The target is the (R)-hydratase of an Alphaproteobacteria bacterium.

Target sequence: MSDVKEACLEDLKVGQSFTTINVVSDADIVKFSEVTGDVNPIHLDEAYAKDSIFGERIAHGMISAGYISAIFGTNFPGPGSIYLSQSLKFKAPVKIEDTVETTVIITELNERRKRVTLSCECKVGDTVVLTGEAQLMVPRGQN

Starting minibinder sequence: SRLSPEEARERARRIGRKQRRLKAMALSIERAIDRAAEQARQDGPEDPGVQYLLRQIGRAIKRREEEARRLAQEVERFARALQ

In silico complex, binder last:
């Protein structure tokens, strides 16, 4: 793991963005169910999912929200950021082995209150699967 | 051939879904490469965010290659089962 850059409010500006990609594996879905207790058969049981409106197993929608959280805590703004709120709208299913492209964009910055508002989007191919908005508190740099 | 017509149609549909998924994955990788290149121009190639995205791209490419190989094997098995 390369060095992780601590969050610094002074480095941020409206319009700044960050993008990641993640492939959602069967193992990821199983791990998520084990950690959270969300054992809904739509995610885990092939026969059940085949009879559903989706026709196959789908990933937990909250896995995609986890990719947003990972950006904030690790890369942009990075460690030291405090997650205050997150809205989410689930637009389409994510299937096993889909690649989820996650993008966050700073839409508002209040330096006095140390508050950063970001729009959030997850896509699979050309399909938007999740949209949302986050608010973070980001520490000032140490000089 | 041991496949019924219904079994053949189901297998063909499954292969088709996997091909579409590989295409979607390639699109995401392509856009991620473009994004990494733009970020590198702005922040430098050694920027931690650029390096992180490059690692994700590398993993996704390897995953796509593996899935493409598995699909090719599945198509070969399908062709044999039709004979």
């Amino acid at each position: 793991m390369s060095d992780v850059k601590e969050a610094c409010l002074e480095d941020l500006k409206v319009g700044q963005s960050f993008t990641t990609i993640n492939v959602v594996s069967d193992a990821d879905i199983v791990k998520f169910s084990e950690v959270t207790g969300d054992v809904n058969p739509i995610h885990l049981d092939e026969a059940y999912a085949k009879d559903s409106i989706f026709g196959e197993r789908i990933a937990h929608g909250m896995i995609s929200a986890g990719y947003i959280s990972a950006i904030f805590g690790t890369n942009f703004p990075g460690p030291g950021s405090i997650y205050l709120s997150q809205s989410l709208k689930f637009k389409a299913p994510v299937k096993i082995e889909d690649t989820v492209e996650t993008t966050v964009i700073i839409t508002e910055l209040n330096e006095r209150r140390k508050r950063v508002t970001l729009s959030c989007e997850c896509k699979v191919g050309d399909t938007v699967v999740l949209t949302g908005e986050a608010q973070l508190m980001v520490p000032r740099g140490q000089n | 051939s041991r496949l019924s017509p219904e079994e053949a149609r189901e297998r063909a549909r499954r292969i088709g879904r996997k091909q579409r998924r590989l295409k979607a994955m390639a699109l995401s990788i392509e856009r991620a490469i473009d994004r990494a290149a733009e970020q590198a121009r702005q922040d430098g190639p050694e920027d931690p965010g650029v390096q992180y995205l490059l690692r994700q791209i590398g993993r996704a490419i390897k995953r796509r290659e593996e899935e493409a190989r598995r699909l090719a094997q599945e198509v070969e098995r399908f062709a044999r089962a039709l004979q």

All structures and binding effects described here were predicted by computation and are not experimental observations.

Round 1 made the replacement S28T in the binder's first helix, which boosted predicted binding. Serine had rested against the target's strand residue T99. Threonine kept that contact and also reached target I21, while binder R35 gained a hydrogen bond to target T19. The added methyl group probably filled a little space against the strands without sacrificing the hydroxyl. This variant became the baseline.

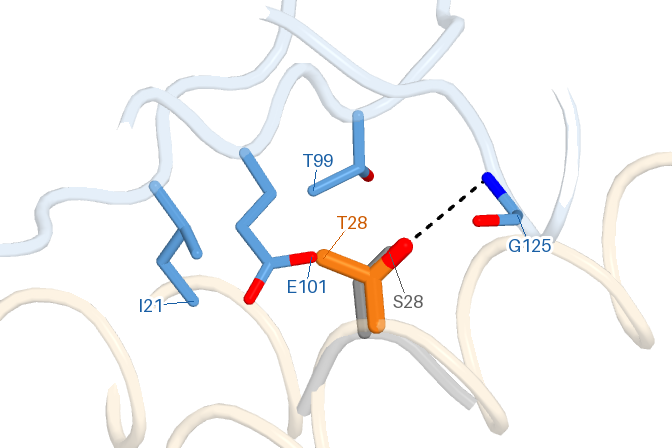
S28T is shown with target I21, T99, E101 and G125, with the old side chain gray, the new one orange and target residues blue. Dashes in these pictures mark polar contacts in a single prediction; the text follows the consensus of the predictions, so the two can differ.

Round 2 introduced R21K, R31A, A32N and R35D together, producing a large loss in predicted binding. In the baseline, these first-helix residues had lain against target E97, formed salt bridges to E101 and D126, touched I21, and hydrogen-bonded to S17 and T19, respectively. The variant could not be placed reliably on the target, so no single replacement could be blamed. None was kept.

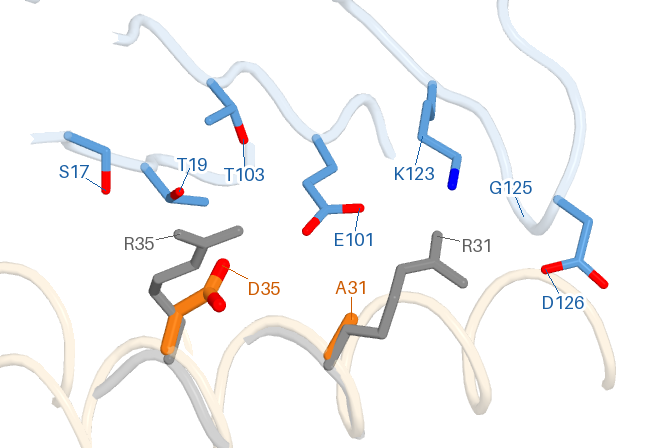
R31A and R35D are overlaid on the earlier design's pose, with target S17, T19, E101, T103, K123, G125 and D126.

Round 3 assessed R21S, whose modelled binding was far weaker than that of the baseline. Arginine had lain against the target's E97, and with serine no dependable binding arrangement emerged. A long, positively charged side chain plausibly suited this acidic stretch in a way that a short, neutral one could not. R21 was retained.

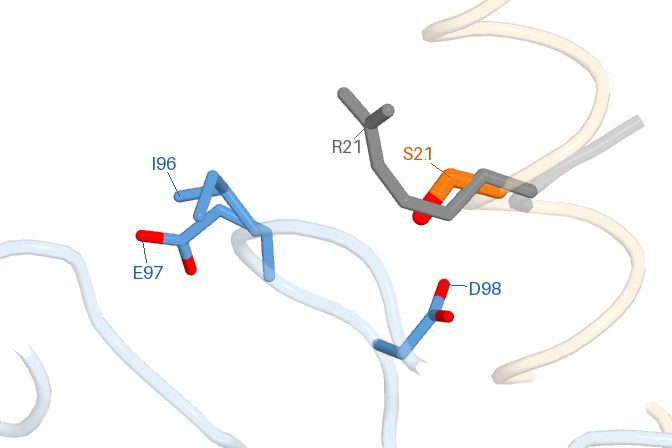
R21S is shown with target I96, E97 and D98.

In round 4, L27F appeared to hurt predicted binding. Leucine in the first helix had touched D126 in a target loop. Phenylalanine touched both G125 and D126, but binder T28 lost its contact with target I21. The rigid ring may have gained its hold on the loop at the expense of the neighboring fit, and the baseline kept leucine.

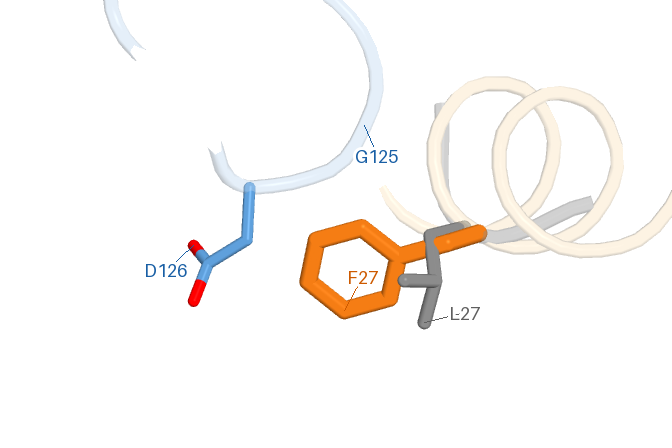
L27F is shown with target G125 and D126.

Under Q56R, in round 5, the interface was predicted to become much weaker. This second-helix glutamine had fitted against target T20 and I21 and hydrogen-bonded to N22 and the backbone of I21. Arginine preserved only the backbone bond. Binder R21 gained salt bridges to target E56 and D98, but these evidently did not compensate. The shorter, neutral amide seemed better matched to the strand, and Q56 stayed.

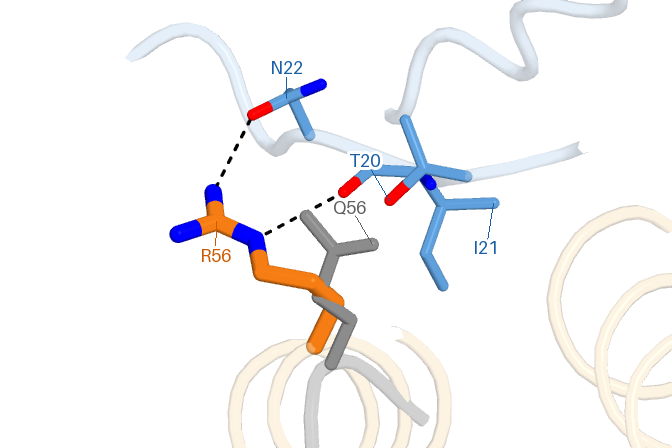
Q56R is shown with target T20, I21 and N22.

Round 6 placed A24K in the first helix and reduced predicted binding. Alanine had only grazed target G125, whereas lysine formed a salt bridge with D98 and leaned against V124. As with L27F, however, binder T28 came away from target I21. Accommodating the longer side chain may have shifted the helix, and the replacement was dropped.

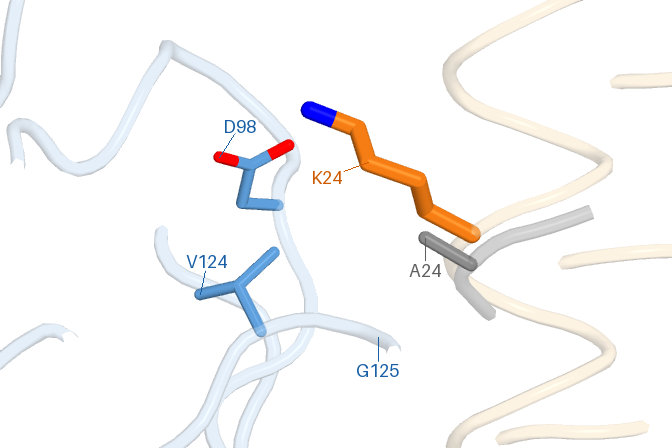
A24K is shown with target D98, V124 and G125.

Introduced into the baseline in round 7, E67T produced a loss in computed binding. This second-helix glutamate had sat near the like charge of target E97. Threonine made no lasting target contact, and binder R21 gained salt bridges to target E56 and D98. These changes looked favorable and did not explain the loss. E67 was carried forward.

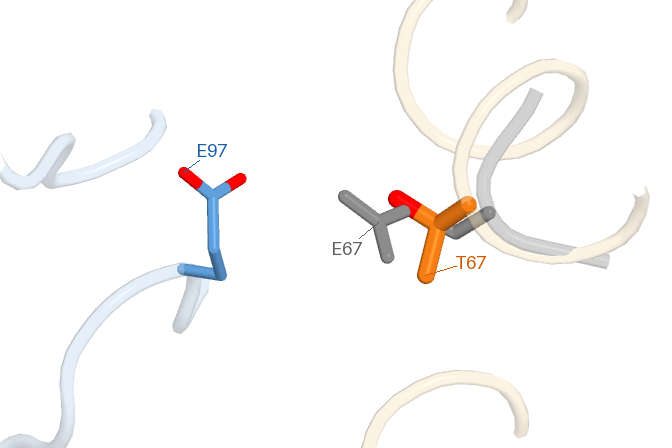
E67T is shown with target E97.

Round 8 examined L53M, for which predicted binding was far weaker than for the baseline. Leucine in the second helix had rested on target T20, but methionine moved to T19. Binder Q56 lost both its contact with target T20 and its bond to the I21 backbone, although binder E67 now touched target E97. Branched leucine probably held the helix in a position that served Q56, so the flexible methionine was a poor substitute and was not kept.

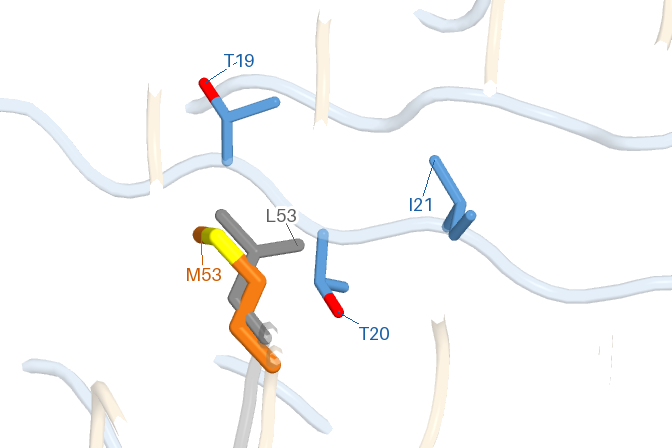
L53M is shown with target T19, T20 and I21.

Round 9 paired L27I with R35A, and the pair appeared to help predicted binding. Isoleucine touched target G125 as well as D126. Alanine gave up the arginine's hydrogen bonds to target S17 and T19 but still sat against T19. Elsewhere, binder R31 settled against target E101, binder Q39 bonded to the backbone of target T19, and binder L53 also reached T19. Removing a bulky side chain may have let the helices approach the strand more closely, though the two effects were not separated. Both replacements entered the baseline.

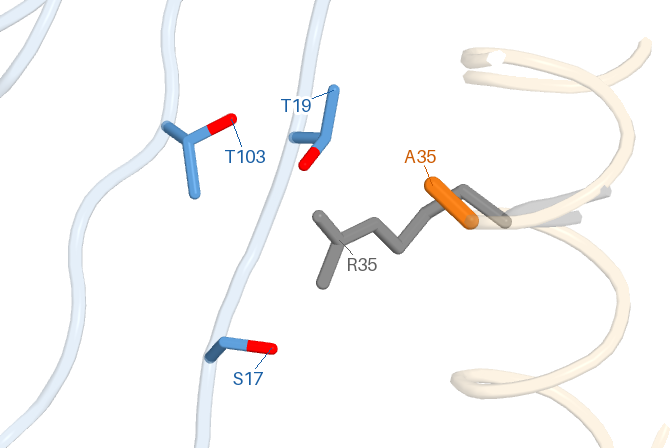
R35A is shown with target S17, T19 and T103.

Under R21N, in round 10, the modelled interface became much weaker. Where arginine had lain against target E97, asparagine merely brushed E97 and D98. Together with R21S, this suggested that polarity alone was insufficient here and that reach, positive charge or both were needed. Arginine again remained.

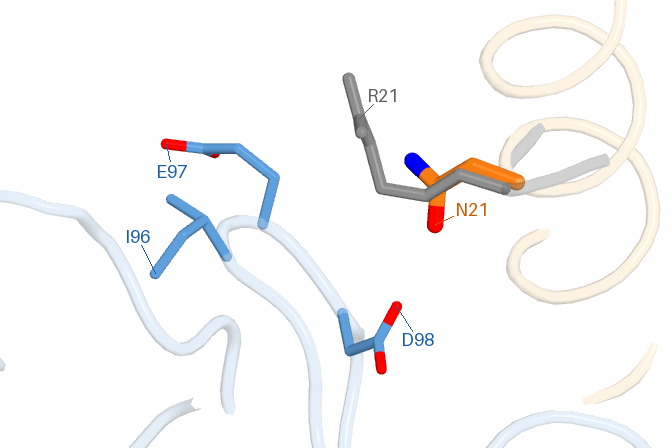
R21N is shown with target I96, E97 and D98.

In round 11, the first-helix replacement M25Y reduced predicted binding. Methionine had made only marginal contact with target T99, while tyrosine lay against both V23 and T99. The contacts did not account for the decline, but they showed that covering more target surface was no guarantee of improvement. M25 was retained.

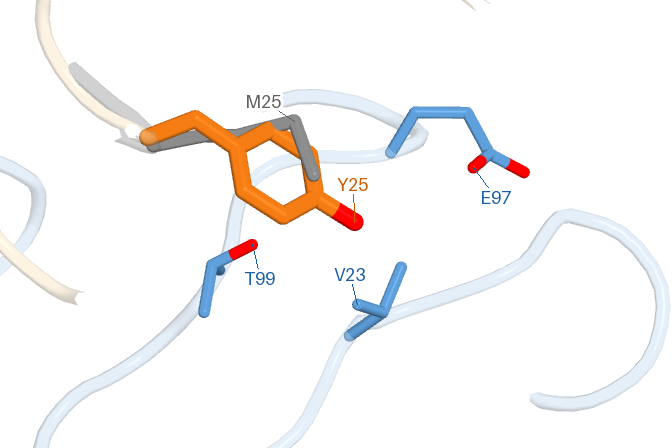
M25Y is shown with target V23, E97 and T99.

Round 12 introduced R63E into the second helix, producing a loss in predicted binding. Arginine had rested on target V23 and formed a salt bridge with E97. Glutamate did neither and put a negative charge beside E97, with binder E67 already close by. Exchanging attraction for repulsion was a likely cause, and the baseline was left unchanged.

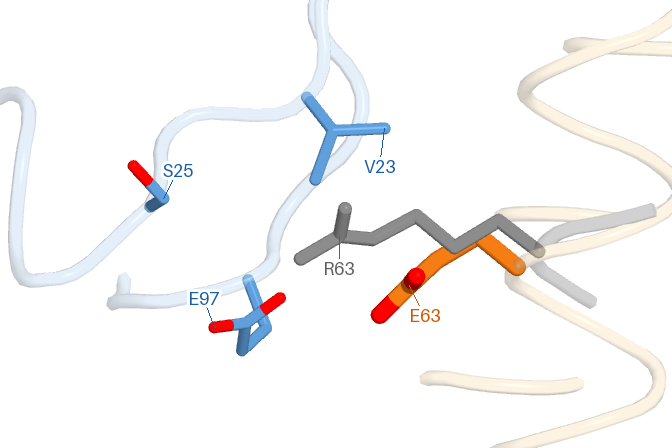
R63E is shown with target V23, S25 and E97.

Round 13 assessed R31S, whose computed binding was stronger than that of the baseline. Arginine had lain against target E101, formed salt bridges with E101 and D126, and bonded to the G125 backbone, but it had also been near the positive charge of target K123. Serine made just a hydrogen bond to E101, and binder T28 lost contact with target I21. Relief from repulsion, or from confining a long, flexible side chain, may have outweighed the lost interactions. S31 joined the baseline.

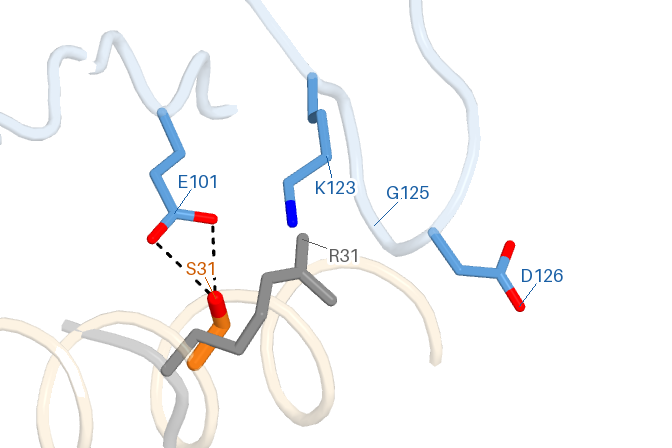
R31S is shown with target E101, K123, G125 and D126.

Round 14 combined Q39M, Y52L, R63E and E67R, which together appeared to help predicted binding. Methionine in the first helix exchanged glutamine's bond to the target T19 backbone for contact with T19, while staying against F18. Leucine at position 52 only skimmed target T20 and N75, on which tyrosine had rested. E63 again lay near target E97, but R67 now supplied a salt bridge to E97 and a hydrogen bond to its backbone. Moving the arginine one helical turn could explain why R63E was tolerated this time.

Elsewhere, binder T28 gained contact with target T99, and binder L53 with target I21. Binder R21 left target E97, and binder E10 and R17 lost their salt bridges to target K50 and E56, respectively. The gain could not be assigned to any one replacement, and all four passed into the baseline.

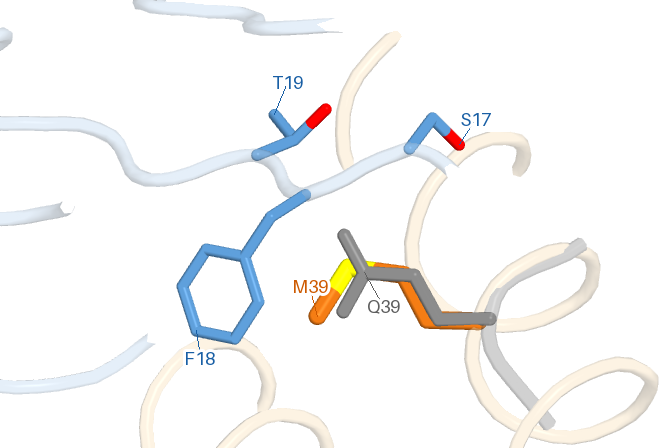
Q39M is shown with target S17, F18 and T19.

Under I27L, M39T, G49T and L53D, in round 15, the interface was predicted to become much weaker. Binder I27 had touched the target's G125–D126 loop, M39 and L53 had together covered target F18 through I21, and G49 had grazed target F18. The variant had no reliable bound arrangement. Putting a charged aspartate where leucine had fitted closely was a plausible cause, though it was not tested alone. The set was discarded.

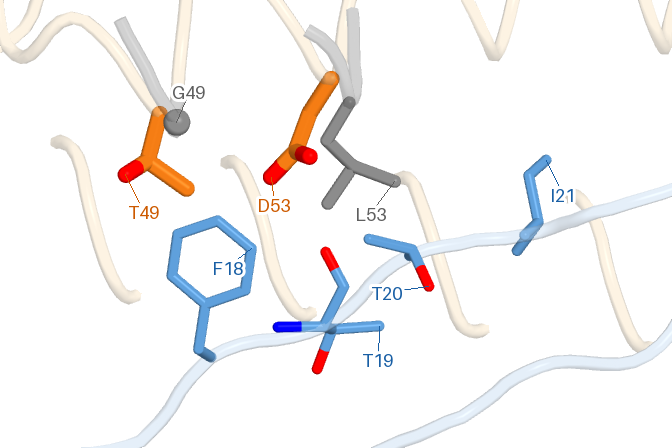
L53D and G49T are overlaid on the earlier design's pose, with target F18, T19, T20 and I21.

In round 16, R67I sharply reduced predicted binding. Arginine had engaged both the side chain and the backbone of target E97. The isoleucine side chain could offer neither charge nor hydrogen bonds, and the complex could no longer be modelled with confidence. With glutamate at position 63, R67 had probably become the main partner for E97, and it was retained.

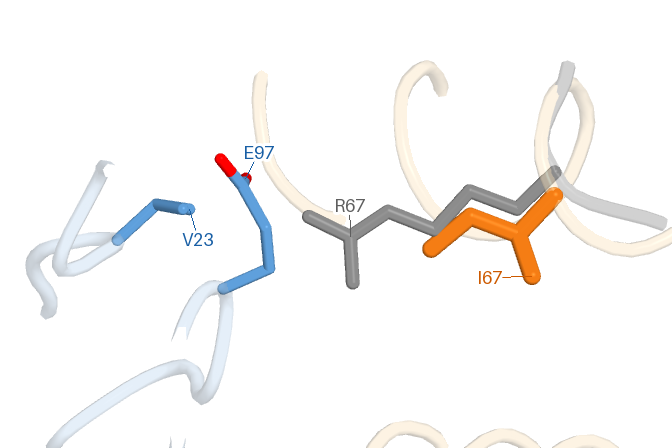
R67I is overlaid on the earlier design's pose, with target V23 and E97.

Round 17 introduced A35N, M39L, Q42K and R55K, producing a large loss in predicted binding. Position 35 traded contact with target T19 for a hydrogen bond to E101, to which the backbone of binder A32 also bonded. L39 left target F18 and T19 and scarcely reached S17. K42 lost the glutamine's contact with target Q16 and its hydrogen bonds to S17, while position 55 had no persistent target contact before or after. Binder D43 also lost its bond to target Q16, and binder L53 its contact with target I21. The first helix seemed to have slipped from the Q16–T19 stretch, though no one replacement could be singled out. The baseline stood.

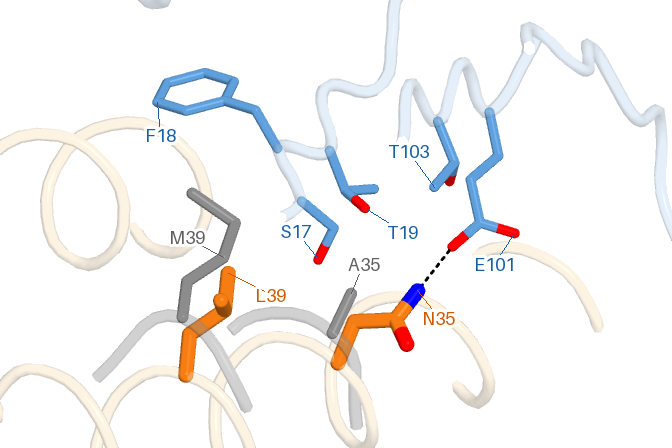
A35N and M39L are shown with target S17, F18, T19, E101 and T103.

The best design was therefore the one from round 14, carrying L27I, S28T, R31S, R35A, Q39M, Y52L, R63E and E67R. It had a confidently modelled interface and was predicted to bind far better than the starting design.

Final sequence: SRLSPEEARERARRIGRKQRRLKAMAITIESAIDAAAEMARQDGPEDPGVQLLLRQIGRAIKEREERARRLAQEVERFARALQ

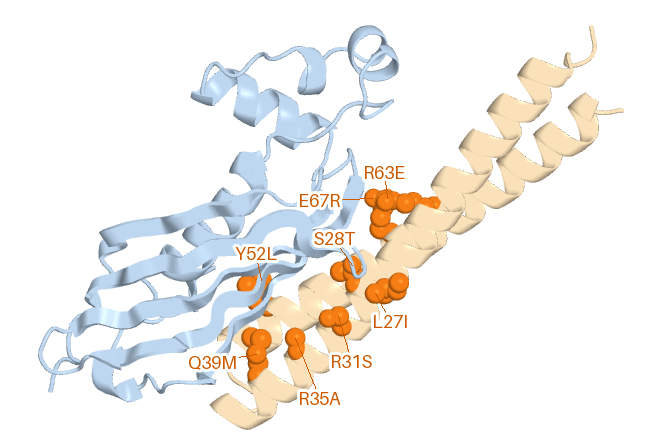
The final complex is shown with the target pale blue, the binder pale orange and the side chains that differ from the start as orange spheres.

The predictions favored a close fit along the target strand from Q16 to I21. On the binder, this meant small alanines at 32 and 35, methionine at 39 and leucine at 53, with Q42, D43 and Q56 supplying hydrogen bonds. Facing target T99, E101 and the G125–D126 loop, they favored compact side chains: isoleucine at 27, threonine at 28 and serine at 31. The support for I27, A35 and M39 came only from combined replacements.

Long, positive side chains were favored at particular sites. Binder R21 ended up paired with target E56 and lying against K95, and target E97 was best served by a second-helix arginine, first at 63 and then at 67. The predictions argued against short, neutral residues at 21, leaving E97 without its arginine, methionine at 53, arginine at 56, and lysine at 24 or aromatic rings at 25 and 27. Added contacts and salt bridges did not in themselves improve predicted binding, especially when the existing fit against the strands was disturbed.